# Mutating a nanobody against a Dyadobacter protein

The target is the MSMEG_0570 family nitrogen starvation response protein from an unclassified Dyadobacter.

Target sequence: MPETYLKVQLPNDREEVIYSPSTIIKQYFEQASVMSLDDFQNNCSQALHHASNRVYERFGYECTSAMGELARVNGLVERIRKEAAEGARLEVVIVSMSE

Starting nanobody, numbered sequentially along the chain: QVQLQESGGGLVQPGGSLRLSCAASGSISSSDTVGWYRQAPGKQREPVAISVGSHDTGYAEPVKGRFTISRDNAQNKVYLQMNSLKPEDTAVYYCWLLDGLVYALSWGQGTQVTVSS

Every structure and binding outcome here is computed, and none has been measured.

Step 1. Problem: In the binder's CDR2, D56 forms a salt bridge with target K7 but lies near the like-charged target E15. In CDR3, Y103 rests against target P11 and hydrogen-bonds to target N12. Is D56T/Y103E deleterious to binding? Solution: Yes, it is predicted to be severely deleterious, and no reliable pose emerges. Losing the ring and the salt bridge together may cost too much. The starting design stays.

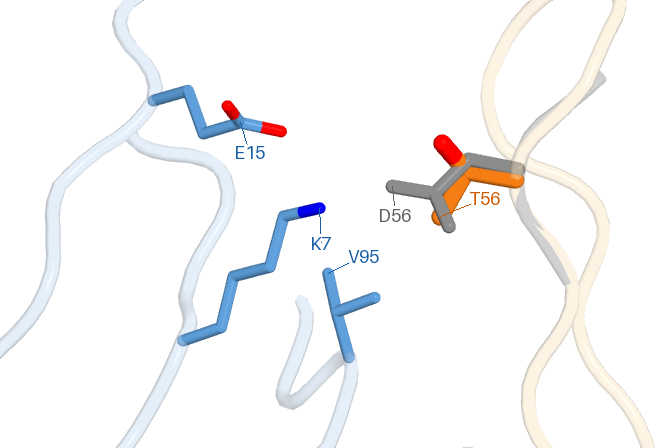
D56T is overlaid on the earlier pose, with the old side chain gray, the new one orange, and target K7, E15 and V95 blue. Only one of the repeated predictions is pictured each time, with dashes for its possible hydrogen bonds; a bond that most other predictions lack is treated as absent in the text.

Step 2. Problem: In CDR3, binder W96 packs against target V34, while binder L105 grazes target R89 and E91. Is W96M/L105Y bad news for binding? Solution: Yes, predicted binding suffers badly, and the pair is dropped. There is no dependable complex to inspect, but flexible methionine may be a poor substitute for tryptophan's broad ring.

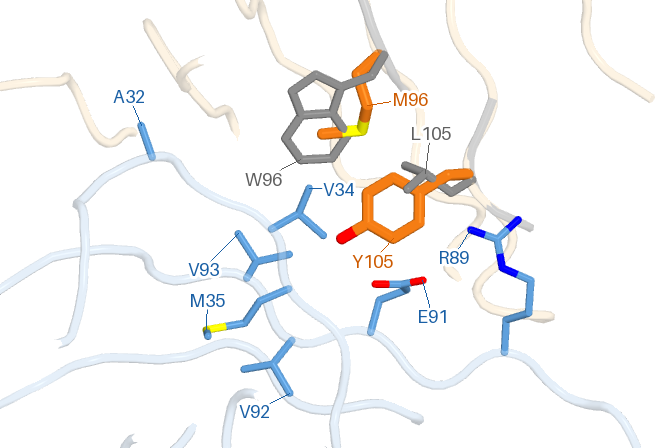
W96M/L105Y is placed on the earlier pose near target V34, R89, E91 and V93.

Step 3. Problem: Binder G58 in CDR2 makes only faint contact with target A32 and V95, as binder L105 does with target R89 and E91. Is G58L/L105V likely to strengthen binding? Solution: No, it probably weakens it greatly, and the model finds no convincing pose. Leucine may need more room than the glycine site offers. Neither mutation is kept.

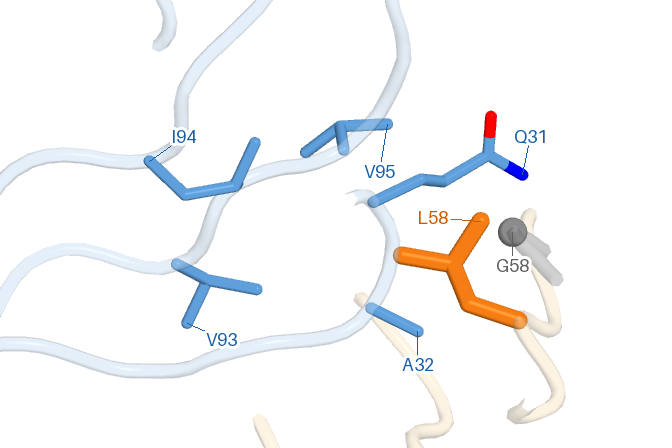
G58L is shown with target Q31, A32 and V95.

Step 4. Problem: Binder D56 pairs with target K7, and binder L105 skims target R89 and E91. Is D56P/L105M an upgrade? Solution: No, it is a large predicted downgrade with an uncertain pose, so it is discarded. Proline removes the charge and restricts the backbone, which could distort CDR2, though the methionine may also contribute.

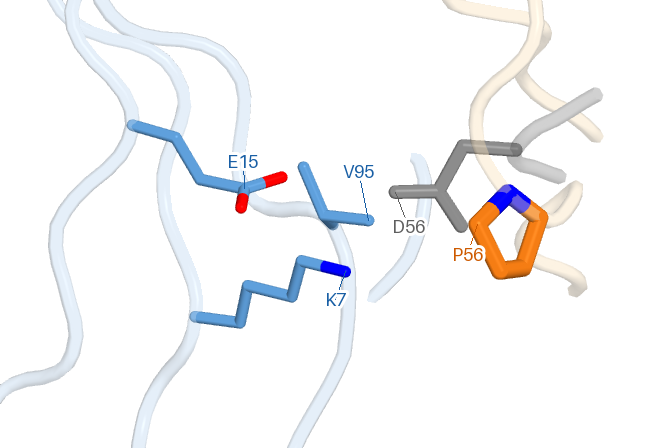
D56P is overlaid on the earlier pose beside target K7, E15 and V95.

Step 5. Problem: Binder I50 in CDR2 sits against the hydrophobic target residues A32, V93 and V95, while binder Y103 engages target P11 and N12. Is I50Y/Y103R deleterious to binding? Solution: Yes, strongly so in the prediction, which yields no trustworthy pose. Tyrosine may fit that patch poorly, while arginine puts a charge where a ring had packed. The starting design stands.

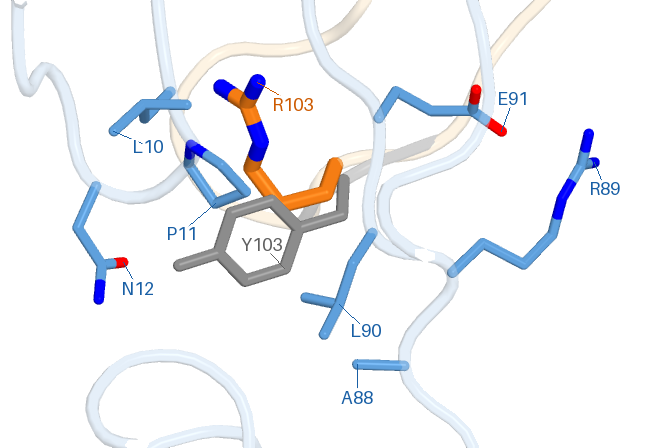
Y103R is placed on the earlier pose near target P11, N12, R89 and E91.

Step 6. Problem: Binder T33 in CDR1 leans on target V93, and the backbone of binder Y59 in CDR2 hydrogen-bonds to target Q31. Is T33D/Y59N bad news for binding? Solution: Yes, modelled binding falls sharply, no clear pose remains, and the pair is rejected. One plausible cost is stripping water from a charged aspartate to set it against valine.

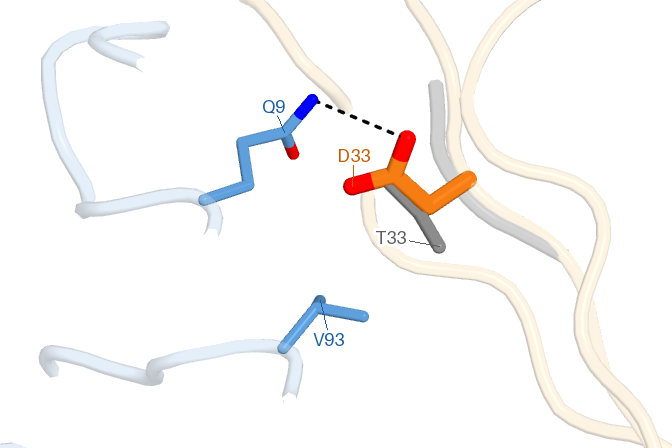
T33D is shown with target Q9 and V93.

Step 7. Problem: In CDR2, binder V52 contacts target Q9, and binder G58 brushes target A32 and V95. Is V52P/G58Y likely to strengthen binding? Solution: No, much weaker binding is expected, and the binder cannot be placed reliably. Proline might bend the loop, or tyrosine might crowd the target. Both are dropped.

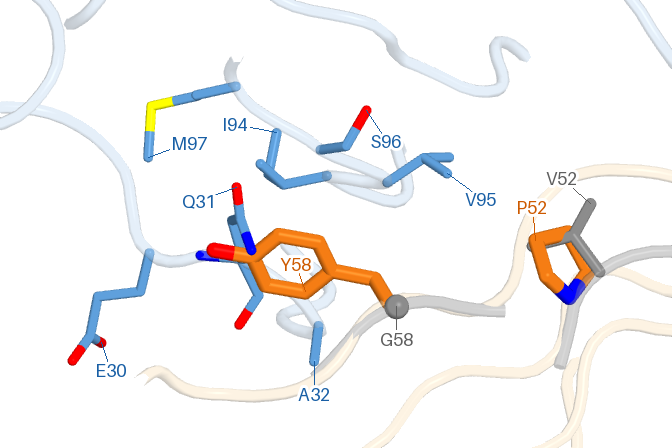
V52P/G58Y is overlaid on the earlier pose near target Q31, A32 and V95.

Step 8. Problem: Binder Y59 bonds through its backbone to target Q31, and binder Y103 meets target P11 and N12. Is Y59R/Y103N an upgrade? Solution: Yes, it is a predicted upgrade and becomes the best design so far. Binder R59 keeps the backbone bond. Binder N103 gives up target N12, packs against target P11 and E91, and hydrogen-bonds to the latter's backbone. Binder W96 gains packing with target V93, and binder L105 with target V34 and E91. The smaller asparagine may let CDR3 settle closer, although neither mutation is tested alone.

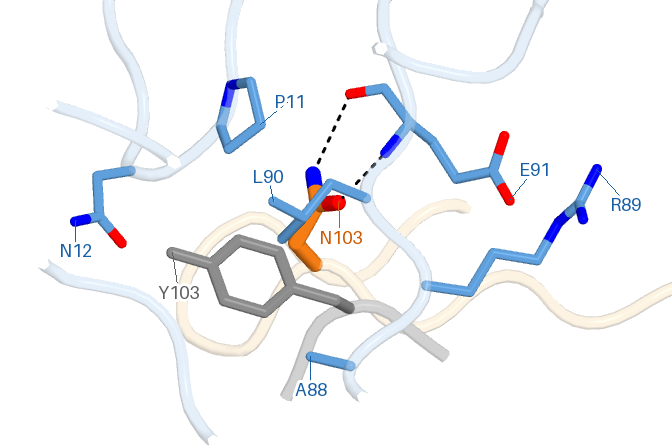
Y103N is shown with target P11, N12 and E91.

Step 9. Problem: Binder D56 still pairs with target K7, while binder N103 holds target P11 and E91. Is D56T/N103Y deleterious to binding? Solution: Yes, it is computed to be deleterious and is not kept. Binder T56 only grazes target V95. Binder Y103 regains its hydrogen bonds to target N12, but binder L105 loses its packing with target V34 and E91. Those bonds may be worth less than a snug CDR3, though the lost salt bridge clouds the comparison.

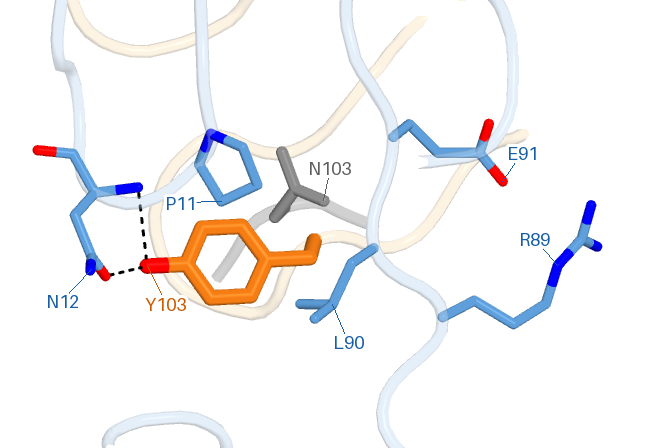
N103Y is shown with target P11, N12 and E91.

Step 10. Problem: Binder T33 now hydrogen-bonds to target Q9 besides touching target V93. Binder R59 bonds to target Q31, and binder G100 in CDR3 skims target N12 and D13. Is T33Q/R59W/G100L bad news for binding? Solution: Yes, predicted binding suffers greatly, and all three are discarded. Binder L100 packs against target Q9 and D13, but the hydrogen bonds from positions 33 and 59 disappear. Binder N103 gains a bond to the backbone of target R89 yet loses its packing, and binder L105 leaves target V34. The new contacts seem to come at the expense of the wider fit.

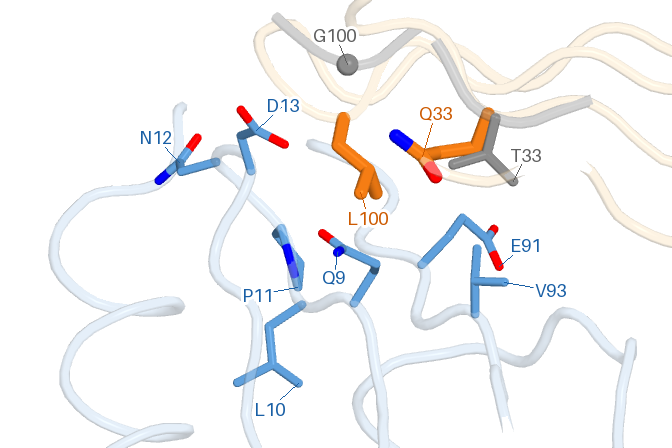
T33Q/G100L is shown with target Q9, D13 and V93.

Step 11. Problem: Binder D56 pairs with target K7, binder G58 brushes target Q31, A32 and V95, and binder W96 covers target V34 and V93. Is D56E/G58V/W96R likely to strengthen binding? Solution: No, it probably weakens it severely, leaving no credible pose. Arginine would bring a charge against two valines, and the branched side chain at 58 may not fit. None is carried forward.

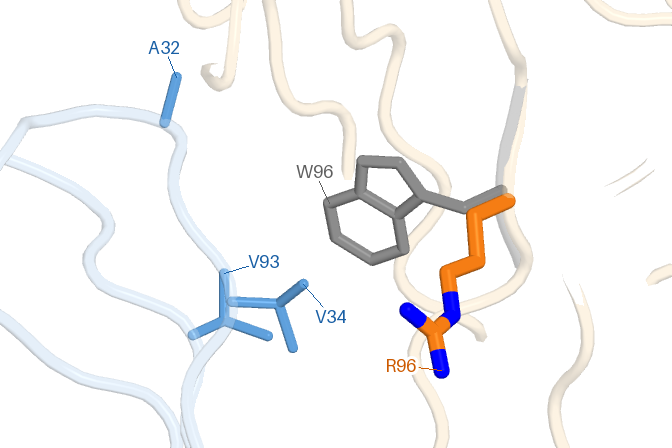
W96R is placed on the earlier pose beside target A32, V34 and V93.

Step 12. Problem: Binder S31 in CDR1 just reaches target D13, binder G100 skims target N12 and D13, and binder N103 engages target P11 and E91. Is S31I/G100A/N103T an upgrade? Solution: No, it is a steep modelled downgrade without a settled pose, and it is rejected. Threonine may miss asparagine's hydrogen bond, but the contacts cannot identify the cause.

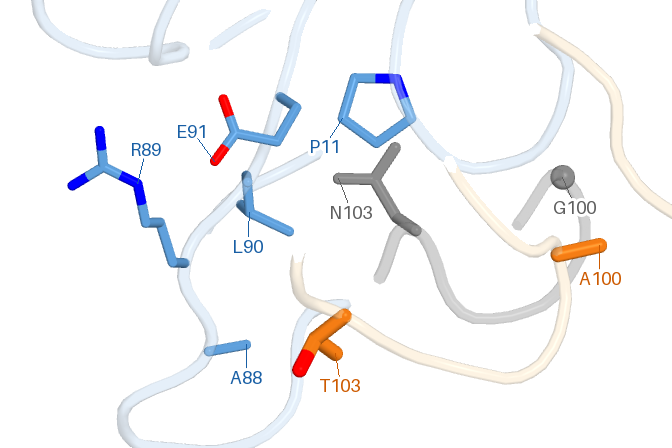
G100A/N103T is overlaid on the earlier pose near target P11, R89 and E91.

Step 13. Problem: Binder V52 now only brushes target Q9 and V95, and binder G100 lies lightly against target N12 and D13. Is V52L/G100Y deleterious to binding? Solution: Yes, it is predicted to be highly deleterious, with no dependable pose, and is dropped. Both mutations add bulk, suggesting that a light contact need not mean there is space to fill.

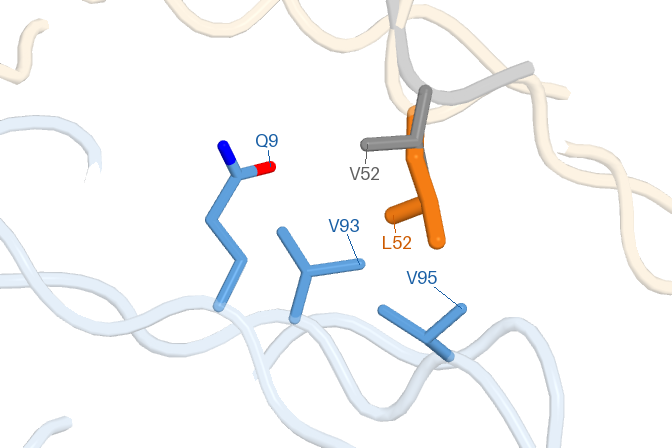
V52L is placed on the earlier pose beside target Q9, V93 and V95.

Step 14. Problem: Binder D56 sits between target K7 and E15, and binder N103 touches target P11 and bonds to the backbone of target E91. Is D56T/N103W bad news for binding? Solution: Yes, computed binding suffers, and the pair is not kept. Binder T56 grazes target V95 in place of the salt bridge. Binder W103 packs against target P11 and L90 but lacks the backbone bond. As in step 9, a large ring may suit this site less than a small amide, though both steps also contain D56T.

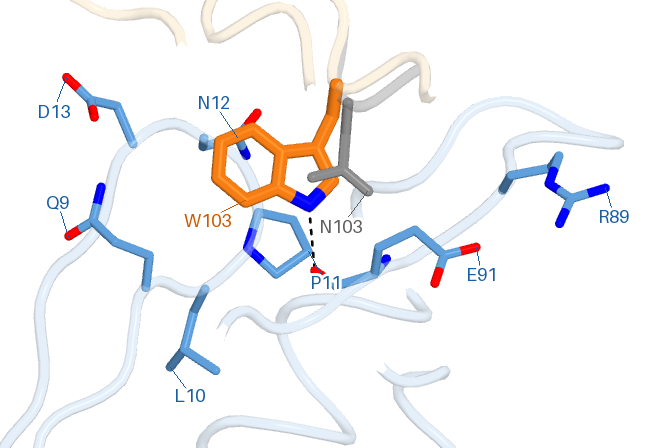
N103W is shown with target P11, N12, R89 and E91.

Step 15. Problem: In CDR2, binder G53 has no lasting contact with the target, and binder G58 skims target Q31, A32 and V95. Is G53K/G58S likely to strengthen binding? Solution: Yes, stronger binding is predicted, making this the best design so far. Binder K53 forms a salt bridge with target D13, and binder S58 hydrogen-bonds to target Q31 and the backbone of target V95. Binder N103 shifts its bond from the backbone of target E91 to that of target R89. Either mutation could help: lysine reaches an opposite charge, and serine adds a hydroxyl with little bulk.

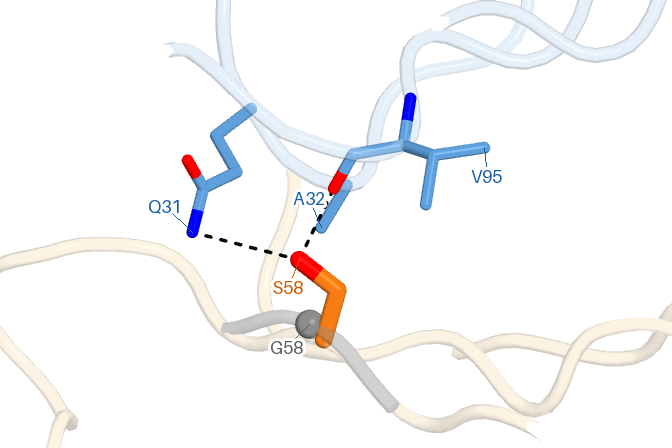
G58S is shown with target Q31, A32 and V95.

Step 16. Problem: Binder K53 pairs with target D13, and binder W96 rests on target V34. Is K53D/W96F an upgrade? Solution: No, it is a major predicted downgrade with no reliable pose, so K53 and W96 stay. Aspartate probably turns attraction to target D13 into repulsion, and phenylalanine may cover the valine less fully.

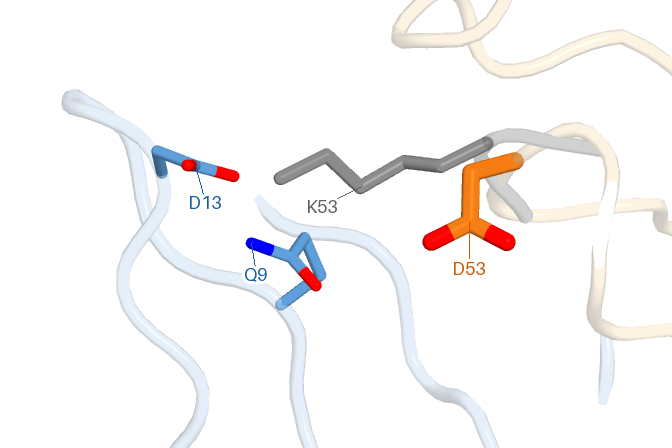
K53D is overlaid on the earlier pose near target Q9 and D13.

Step 17. Problem: In CDR2, binder D56 pairs with target K7 near target E15, binder T57 makes no stable contact, and binder R59 bonds through its backbone to target Q31. Is D56T/T57E/R59Y deleterious to binding? Solution: No, it is predicted to be advantageous and becomes the best design so far. Binder T56 grazes target V95, binder E57 finds no steady partner, and binder Y59 keeps the backbone bond. The binder's framework W107 gains packing against target V34. Relief from repulsion by target E15 may offset the lost salt bridge, but the local contacts do not clearly explain the gain.

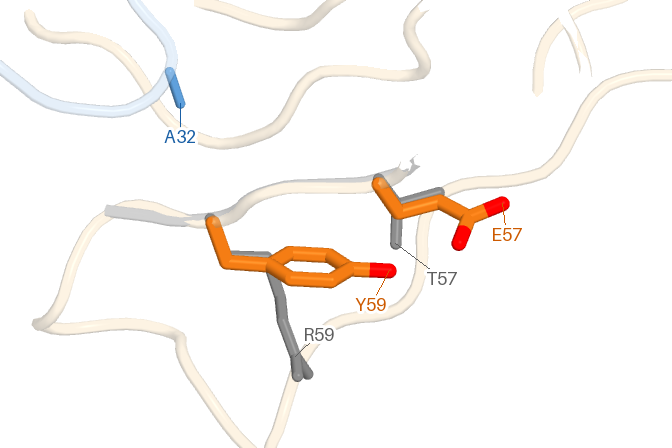
T57E/R59Y is shown with target A32.

Step 18. Problem: Binder S58 hydrogen-bonds to target Q31 and V95, and binder W96 lies against target V34. Is S58L/W96L bad news for binding? Solution: Yes, modelled binding drops steeply, the pose becomes uncertain, and both are rejected. Leucine cannot make serine's side-chain hydrogen bonds, and it probably offers too little surface to replace tryptophan.

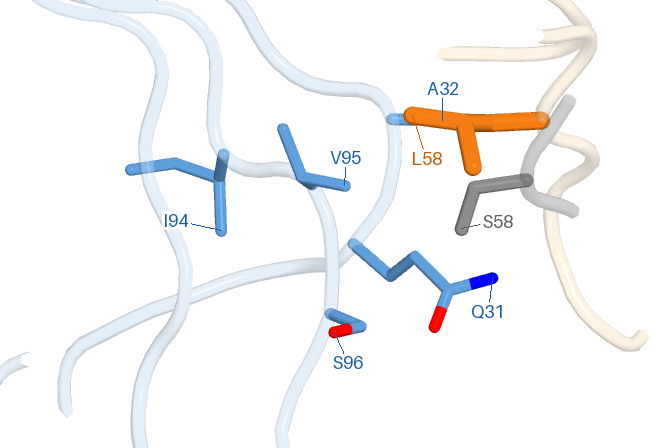
S58L is shown with target Q31, A32 and V95.

Step 19. Problem: Binder T33 touches target V93, binder I50 touches target A32, and binder K53 pairs with target D13. Is T33L/I50M/K53Q likely to strengthen binding? Solution: No, it is expected to weaken it greatly and is not kept. Binder L33 adds packing with target Q9, and binder M50 with target V93 and V95. However, the salt bridge vanishes, binder N103 loses its bond to target R89, and binder W107 leaves target V34. The extra packing apparently cannot repay these losses.

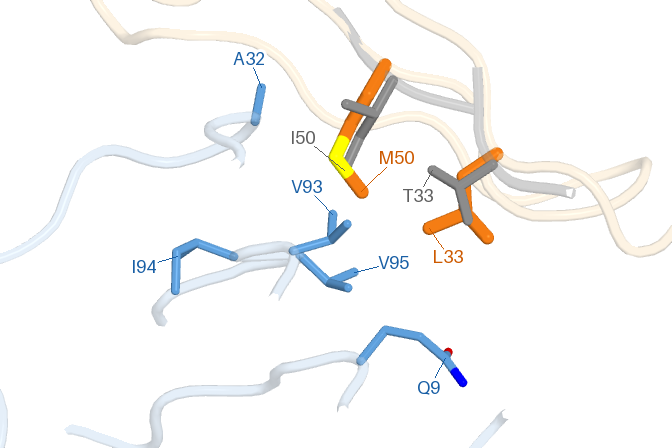
T33L/I50M is shown with target Q9, A32, V93 and V95.

The best design overall comes from step 17 and carries G53K/D56T/T57E/G58S/Y103N, with position 59 back at tyrosine. It is predicted to bind far better than the starting nanobody, and its interface is modelled with confidence.

Final sequence: QVQLQESGGGLVQPGGSLRLSCAASGSISSSDTVGWYRQAPGKQREPVAISVKSHTESYAEPVKGRFTISRDNAQNKVYLQMNSLKPEDTAVYYCWLLDGLVNALSWGQGTQVTVSS

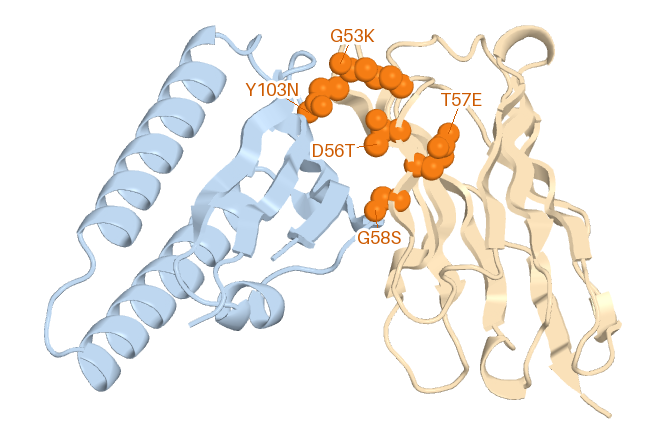
The final complex shows the target in pale blue and the binder in pale orange, with side chains that differ from the start as orange spheres.

What does this target want from a binder? The predictions favor hydrophobic cover for its strands. Binder Y37, W96, L105 and W107 gather around target V34, with framework Y37 also bonding to its backbone. Binder P47 and I50 meet target A32, while binder T33, V52 and L98 rest against target V93, V95 and E91, respectively.

Around that core, they favor a positive side chain at binder position 53 for target D13, a small hydroxyl at 58 for target Q31 and V95, and a compact amide at 103 that lies against target P11 and reaches the backbone of target R89. Binder position 59 bonds through its backbone and accepts tyrosine or arginine, and the salt bridge from position 56 is dispensable.

The predictions disfavor designs that replace binder W96 or T33, put anything larger than serine at 58, enlarge G100, introduce proline into CDR2, or trade polar anchors for more packing. Since every step combines mutations, these preferences are inferences about individual positions.